Designing a minibinder against a plant UDP-glycosyltransferase domain

The surface covered by the binder was largely helical, with aromatic and aliphatic side chains surrounding a polar patch of asparagine and glutamate. It belonged to a UDP-glycosyltransferases domain-containing protein from Petrosaviidae. All structures and binding effects described here were computed, and none was measured in a laboratory.

Target sequence: MVVNTFYELEREYCELFGGVDCKKAWFIGPLDLFSKGGDHDHVHKGKAERGGGESAAVVENRERCMGWLERKKVGSVIFVCFGSWCCFEDEQLREMALGLEASGMEFLWVVRGDHGEHLKTEWMSEGWEERVKGKGLVVRGWAPQAAILAHEAVGVFMTHCGWNSLLEGLGSGKPMLTWPLVFEQFINERLVVEVLKVGVRVWDGFRSTFEKEKVVVPAEAIERAVRKFMEGSGEGEEMRKRAAEWAEIAGAAVAEGGSSHKDLNSLIDELFMVREKTKDESHRR

Starting binder, 86 residues: SEEERKEKFIKKVIALKFVMQAIAKENGLNDDEIDFILTNVMFAAIGFAKENPDVKNSPELVAEAMKYLYSVFLELYEEVKEKKSS

Predicted structure:
């Protein structure tokens, strides 16, 4: 069961962190707030934005991404995006660049860094940008992830498995290449790969949540993982079908749950077939 | 079958998380704020299961867990909204 799977994995990560911070999280204690608090009159598929209004860079990146995708064939693009907190060392970025090129799949790659608006080419093999021109788009800074994932050109999502990204990928019907970086993302990877069966791990070697212990994932591993989704491979096709089913589940859930806030507790009761209290002995069995 | 029950349960849990995400997005929370909230809801679920080892065998405990997780979501959602307001 999903809850028990999370519990088993929690123990492993508590040991990695020395146990103290995890124990504090558990000892905050549940707040029993079975209340219909908070009014949300509507639920919308709209995109959330960081902070306030859009900067010129955000608008430019949105136009670049969406314009580029409009020229691509259905399912031809891998979207590569890790969370806002991700900082890869130059050696890892080099291996990613080489692996994406060697895979032959078109890619939209969001690269975090402090090198301004352009990919730092000093860590790249010479000529890489010219070799991938037209096949790959590299975006620095913010990218409209939800809109990119919803686009039909995107066939697969390489992700760190943060909860928001996981749900956006799943809700958009996209199979995932998983590359967890920290803590809870390893738990979420197991959900995606082992339970939902809509993804594969990029790397099956040694992995750690601690930066000093991380090894560089080689280009060959990245290429191999991407190729599983190219040109209708059997495994990739099955995952796309399962992912498409989850997109339908997501759409139905949002439509049903978005009717009114007061209906959400009723939705929970309905989904889990719960009677609040019964004089009958049915729950004793 | 047990596999069918497990799949049905997982679909419902994931459906609930989609609704939480949609509510947060509709009310202007960004990706990082949503990730923060949903991650803490996950840790609350793990804590509940640790204190209630029979949860998988009791539909009443499962529903109690889900209502509890929704209450945790609402509390965190309100906290994030308050911090965003100047």
């Amino acid at each position: 069961m999903v809850v028990n799977t999370f519990y088993e994995l929690e123990r492993e990560y508590c040991e990695l962190f020395g146990g103290v911070d995890c124990k504090k999280a558990w000892f905050i204690g549940p707040l029993d707030l079975f209340s219909k608090g908070g009014d949300h009159d509507h639920v919308h598929k709209g995109k959330a934005e960081r902070g306030g209004g859009e900067s010129a860079a955000v608008v430019e990146n949105r136009e670049r991404c969406m314009g580029w995708l409009e020229r691509k064939k259905v399912g031809s693009v891998i979207f590569v995006c890790f969370g806002s907190w991700c900082c890869f060392e130059d050696e890892q970025l080099r291996e990613m660049a080489l692996g994406l090129e060697a895979s032959g799949m078109e890619f939209l790659w969001v690269v975090r860094g402090d090198h301004g608006e352009h990919l730092k080419t000093e860590w790249m093999s010479e000529g890489w940008e010219e070799r991938v021109k037209g096949k790959g788009l590299v975006v620095r800074g913010w990218a409209p992830q939800a809109a990119i994932l919803a686009h039909e050109a995107v066939g697969v999502f390489m992700t760190h498995c943060g909860w928001n990204s996981l749900l956006e990928g799943l809700g958009s019907g996209k199979p995932m290449l998983t590359w967890p970086l920290v803590f809870e993302q390893f738990i979420n990877e197991r959900l995606v790969v082992e339970v939902l069966k809509v993804g594969v791990r990029v790397w099956d070697g040694f992995r750690s949540t601690f930066e000093k212990e991380k090894v560089v994932v080689p280009a060959e591993a990245i290429e191999r993982a991407v190729r599983k989704f190219m040109e209708g491979s059997g495994e990739g096709e099955e995952m796309r079908k399962r992912a498409a089913e989850w997109a339908e589940i997501a759409g139905a859930a949002v439509a049903e749950g978005g009717s009114s806030h007061k209906d959400l507790n009723s939705l929970i009761d309905e989904l889990f077939m719960v009677r609040e209290k019964t004089k009958d002995e049915s729950h004793r069995r | 079958s047990e596999e069918e029950r497990k799949e049905k349960f997982i679909k419902k849990v994931i459906a609930l998380k989609f609704v939480m995400q949609a509510i947060a997005k509709e009310n202007g929370l960004n990706d990082d704020e949503i990730d923060f909230i949903l991650t803490n809801v996950m840790f609350a679920a793990i804590g509940f299961a640790k204190e209630n080892p029979d949860v998988k065998n009791s539909p009443e405990l499962v529903a109690e867990a889900m209502k509890y997780l929704y209450s945790v979501f609402l509390e965190l959602y309100e906290e994030v909204k308050e911090k965003k307001s100047s």

Binder helix 1 lay against target Trp163, Leu167 and the helix bearing Trp246. Helix 2 reached target Trp163, Asn164 and Glu184, while helix 3 met the stretch from His261 to Phe272. Each candidate was made by replacing binder residues in the parent, the best design up to that point.

1. Tyr70→Gln replaced a helix 3 ring resting on target His261, Leu264, Asn265 and Ile268. It was predicted to be harmless, ranking about level with the parent, which was kept. The binder shifted, and of those partners glutamine retained only Leu264. New contacts elsewhere, such as binder Ile23 against Leu264, may have compensated.

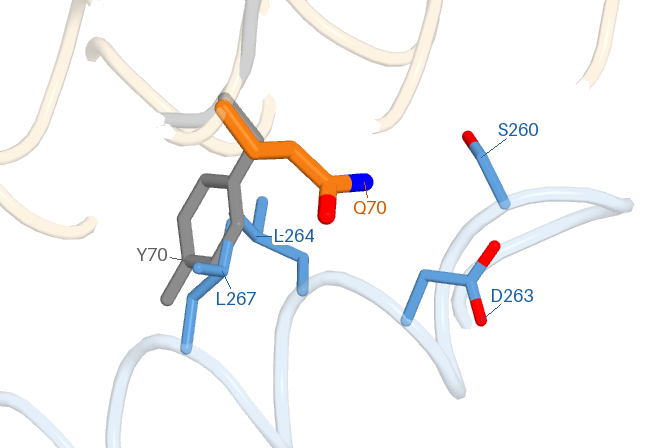
Tyr70→Gln near target Leu264 and Leu267, with the parent overlaid on the new pose; old side chain gray, new one orange, target residues blue. Only one of the repeated predictions is pictured each time, with dashes for its possible hydrogen bonds; only those that persist from model to model count as bonds in the text.

2. Ala45→Leu in helix 2 and Leu61→Lys in helix 3 changed two residues without lasting target contacts. The candidate ranked higher and became the parent. In a shifted pose, Leu45 reached target Leu16, while Lys61 stayed off the interface. Extra nonpolar packing was a plausible reason, although neither replacement was tested alone.

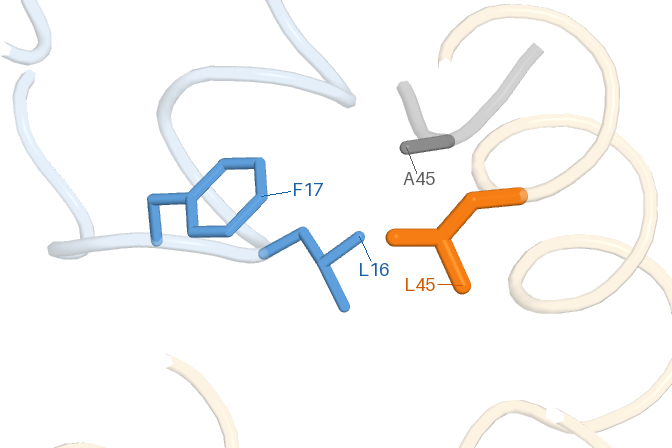
Ala45→Leu beside target Leu16 and Phe17.

3. Ile34→Phe, Lys50→Leu and Lys83→Phe came together. In helix 2, Ile34 had rested on target Asn164 and Lys50 had formed a salt bridge with target Glu12; Lys83 in helix 3 had grazed target Asp39. The result was a large predicted loss. The binder could not be placed reliably, so crowding at Asn164 and loss of the charge pair remained only possible causes.

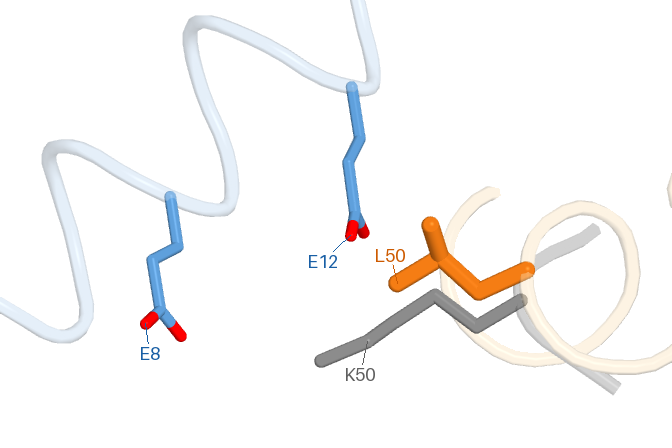
Lys50→Leu overlaid on the parent's pose, near target Glu8 and Glu12.

4. Glu26→Met, Asp31→Met and Asp32→Phe made three acidic residues nonpolar. Glu26 in helix 1 had no regular partner; in helix 2, Asp31 sat near the like charge of target Glu168, and Asp32 touched target Trp85. This candidate ranked far lower and yielded no dependable pose. Any relief of repulsion was apparently outweighed, perhaps because this region suited polar groups.

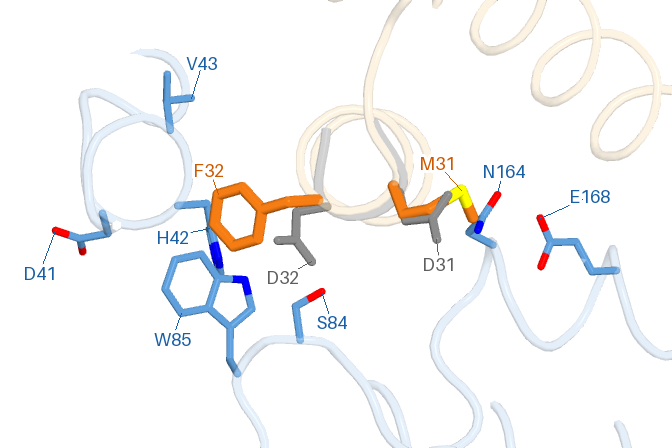
Asp31→Met and Asp32→Phe overlaid on the parent's pose, with target Ser84, Trp85, Asn164 and Glu168.

5. Val19→Thr altered a helix 1 residue lying against target Ala253 and Gly257, and Pro59→Ile a helix 3 residue brushing target Val274. The pair was predicted to be harmful. The binder moved, leaving Thr19 only faintly touching target Ala253 and Ile59 grazing target Leu271. Threonine resembles valine in shape, but its hydroxyl may have suited this nonpolar spot poorly.

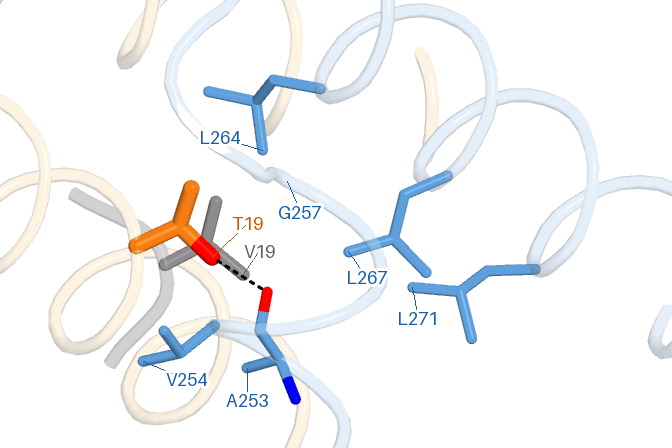
Val19→Thr among target Ala253, Val254 and Gly257.

6. Gln21→Lys replaced a helix 1 amide that hydrogen-bonded to both the backbone and side chain of target Asn164 and leaned on Leu167. A predicted loss followed. Lysine kept the side-chain bond and the packing, but lost the backbone bond. It also formed a salt bridge with target Glu168 as binder Lys25 lost its own, so the shifted interface probably gave up a hydrogen bond for little in return.

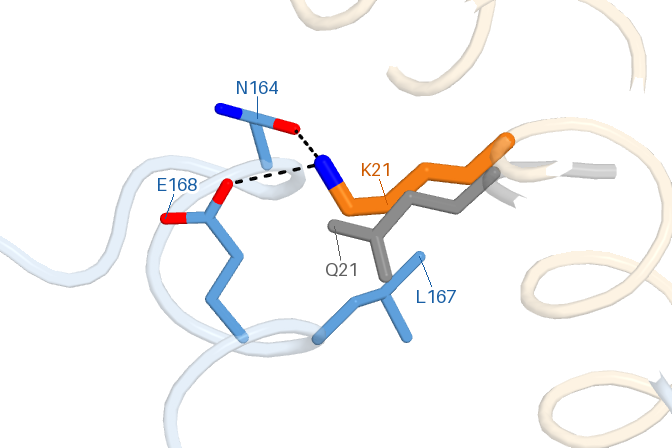
Gln21→Lys with target Asn164, Leu167 and Glu168.

7. Ala49→Val enlarged a helix 2 residue that lightly touched target Leu16. It was predicted to be helpful and was carried forward. The pose changed, but valine found no consistent partner, so the contacts did not explain the gain.

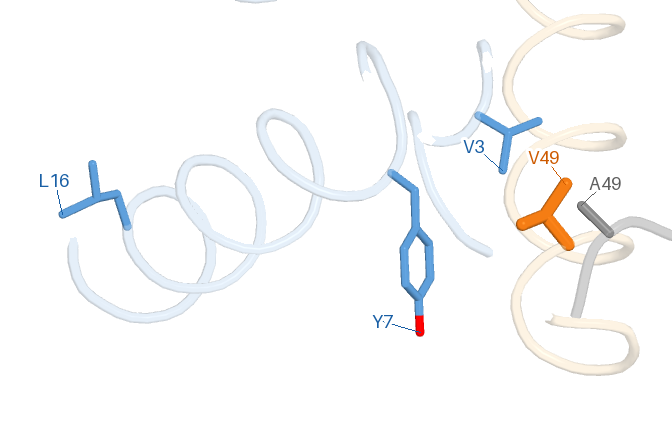
Ala49→Val near target Val3, Tyr7 and Leu16.

8. Ile10→Ala shortened a helix 1 side chain that skimmed target Leu191, Val195 and Leu196. The candidate ranked far lower. The binder repositioned, and alanine held no lasting contact. Light as its contacts looked, isoleucine may have supplied bulk that seated the helix or supported the binder's fold.

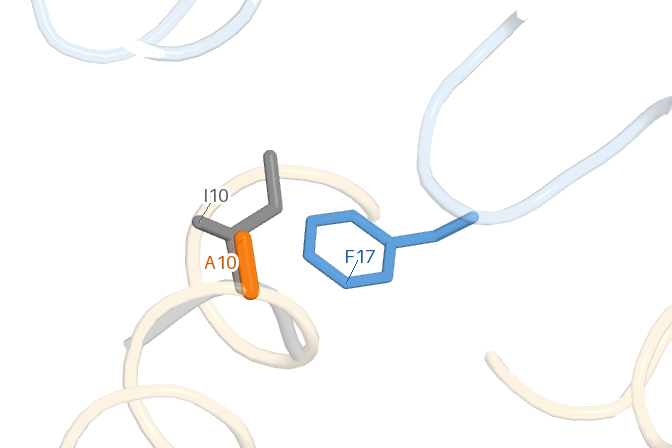
Ile10→Ala with target Phe17, the parent overlaid on the new pose.

9. Ile10→Ala, at the same nonpolar patch, was combined with Gly47→Glu, at a helix 2 position lacking a target partner. The predicted loss was large. In an altered pose, Ala10 met target Val2 and Glu47 met target Lys23. These contacts apparently could not make up for the missing isoleucine.

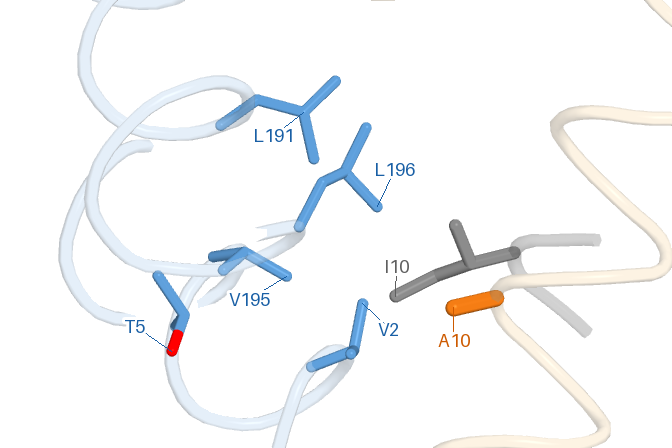
Ile10→Ala with target Val2, Leu191, Val195 and Leu196.

10. Gln21→Leu, Met42→Gln and Glu79→Ile changed one residue in each helix. Gln21 had bonded to target Asn164, Met42 had lain against target Phe6 and Trp163, and Glu79 had no regular contact. Together they were predicted to be harmful. Leu21 retained target Leu167, Gln42 retained Trp163, and Ile79 brushed Leu31. Leucine's side chain cannot hydrogen-bond, so losing the bond to the Asn164 backbone was a likely cost, as with lysine earlier.

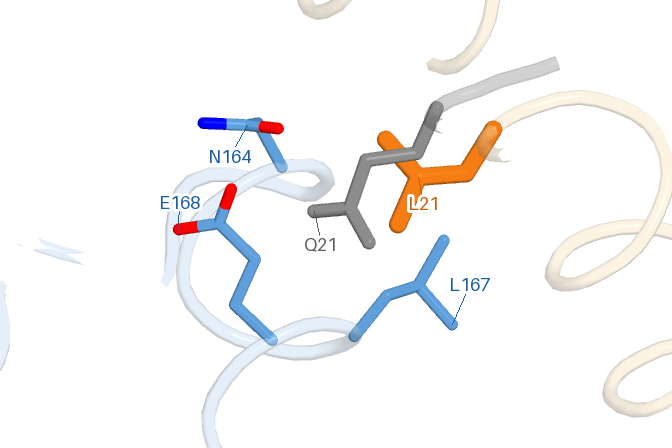
Gln21→Leu beside target Asn164, Leu167 and Glu168.

11. Asn27→Gln, Asn40→Val and Tyr70→Leu also spanned all three helices. The asparagines had grazed target Lys47 and Leu31, respectively, and the tyrosine had rested on target Leu264. The candidate ranked far below the parent. No trustworthy pose emerged, and the cause could not be assigned.

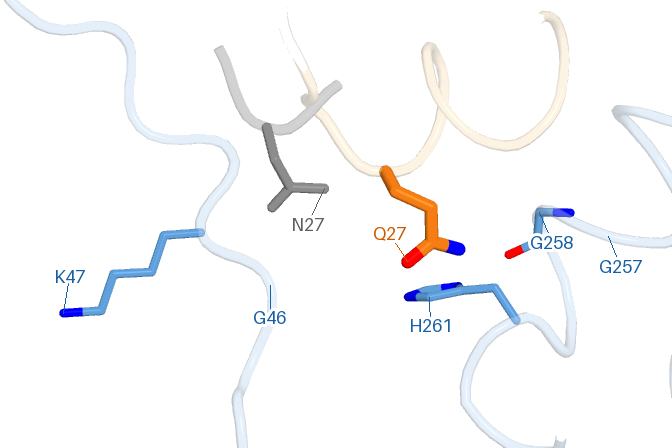
Asn27→Gln overlaid on the parent's pose, near target Lys47, Gly257 and His261.

12. Lys17→Phe replaced a helix 1 residue lying across target Trp163 and Leu167, while Asn40→Gly removed a helix 2 side chain just reaching target Leu31. A large predicted loss resulted. Phenylalanine kept both partners, but the binder shifted and lost some packing against target Leu167, Leu196 and Gly257. Glycine tends to destabilize helices and may have loosened helix 2.

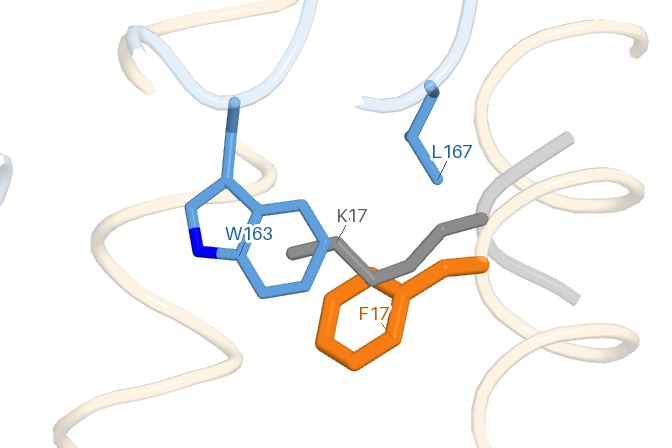
Lys17→Phe with target Trp163 and Leu167.

13. Lys12→Glu, Lys17→Phe and Met42→Ser were tried together. Lys12 in helix 1 had touched target Phe272; Lys17 and Met42 had shared target Trp163 and also reached Leu167 and Phe6, respectively. This gave a predicted gain and a new parent. In the adjusted pose, Glu12 had no lasting contact, binder Phe17 covered Trp163 and Leu167, and Ser42 hydrogen-bonded to Trp163, which binder Ile14 now touched too. A better fit around the tryptophan was plausible, though no replacement could be credited alone. The result also cast suspicion on glycine in the previous candidate.

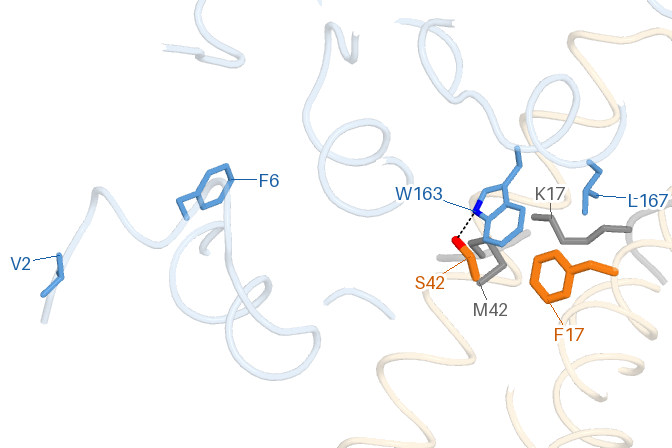
Met42→Ser and Lys17→Phe with target Phe6, Trp163 and Leu167.

14. Asp35→Met replaced a helix 2 carboxylate hydrogen-bonded to the backbone of target Trp163 and Asn164. It was predicted to be very harmful. Methionine found no stable partner, the pose moved, and binder Asp31 lost its bond to Asn164. Aspartate had probably capped the exposed backbone NH groups at the start of a target helix, a role for which methionine is poorly suited.

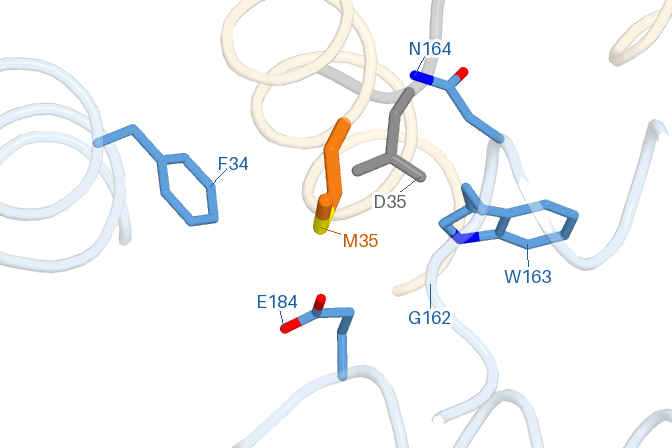
Asp35→Met near target Gly162, Trp163, Asn164 and Glu184.

15. Ile10→Val and Ile23→Val trimmed helix 1, while Leu45→Tyr added a ring to helix 2. Ile10 had contacted target Val195, Ile23 had contacted target His261 and Leu264, and Leu45 by now had no regular partner. The candidate ranked lower. Tyr45 reached target Phe6, but Val10 only grazed Val195 and Val23 lost both partners. Thinner packing along helix 1 may have outweighed the new aromatic contact.

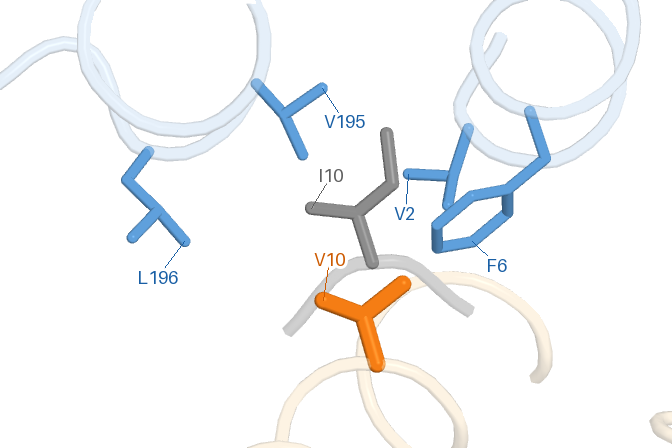
Ile10→Val with target Val2, Phe6, Val195 and Leu196.

16. Ala15→Leu, Glu33→Ile and Leu74→Arg fell in helices 1, 2 and 3. Ala15 had brushed target Ala253, Glu33 had rested on target Phe34, and Leu74 on target Leu271. The outcome was a large predicted loss. Leu15 reached target Trp246 and Ile249, but Ile33 and Arg74 held no contacts, and binder Ile14 left Trp163 while Asp31 lost its bond to Asn164. The bulkier leucine may have displaced helix 1, though either companion could have contributed.

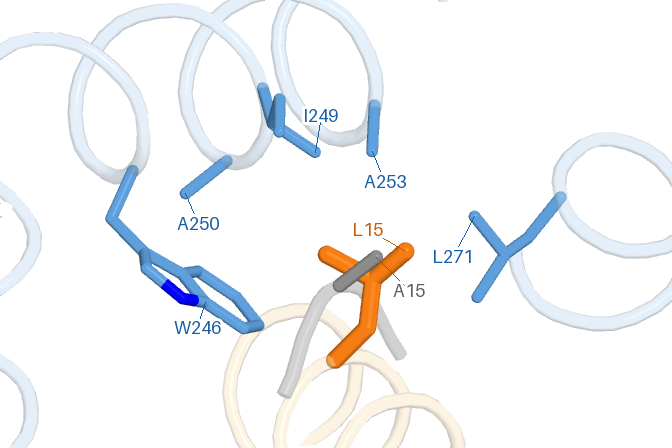
Ala15→Leu among target Trp246, Ile249, Ala250 and Ala253.

The best design overall was candidate 13, which ranked far higher than the start and had a confidently predicted interface. It carried Lys12→Glu, Lys17→Phe, Met42→Ser, Ala45→Leu, Ala49→Val and Leu61→Lys.

Final sequence: SEEERKEKFIKEVIALFFVMQAIAKENGLNDDEIDFILTNVSFALIGFVKENPDVKNSPEKVAEAMKYLYSVFLELYEEVKEKKSS

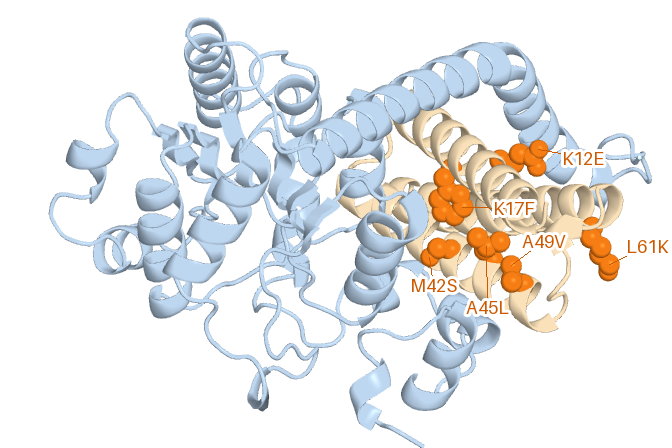
The final complex, with the target pale blue, the binder pale orange and side chains differing from the start as orange spheres.

The predictions favored a binder that combined precise hydrogen bonds with nonpolar packing around target Trp163 and Asn164. Single replacements supported an aspartate at binder position 35, a glutamine at 21 and a full-sized isoleucine at 10. Binder Phe17 and Ser42 were favored around the tryptophan, but only as part of a group. Binder Val49, and Leu45 together with Lys61, were also favored despite lying outside the final interface.

The modelled interface further rested on nonpolar binder residues that were never varied: Ile14 against target Trp163 and Trp246, Phe18 against Leu167 and Leu170, Phe36 against Pro30 and Phe34, and Phe43 against Trp26 and Phe183. Position 70 tolerated glutamine. The predictions argued most clearly against removing the bonds to the target backbone or shrinking binder Ile10. Less certainly, since these replacements came in groups, they disfavored added bulk at binder positions 15 and 34, a polar residue at 19, a smaller one at 23, nonpolar residues at 31 to 33, and glycine or valine at 40.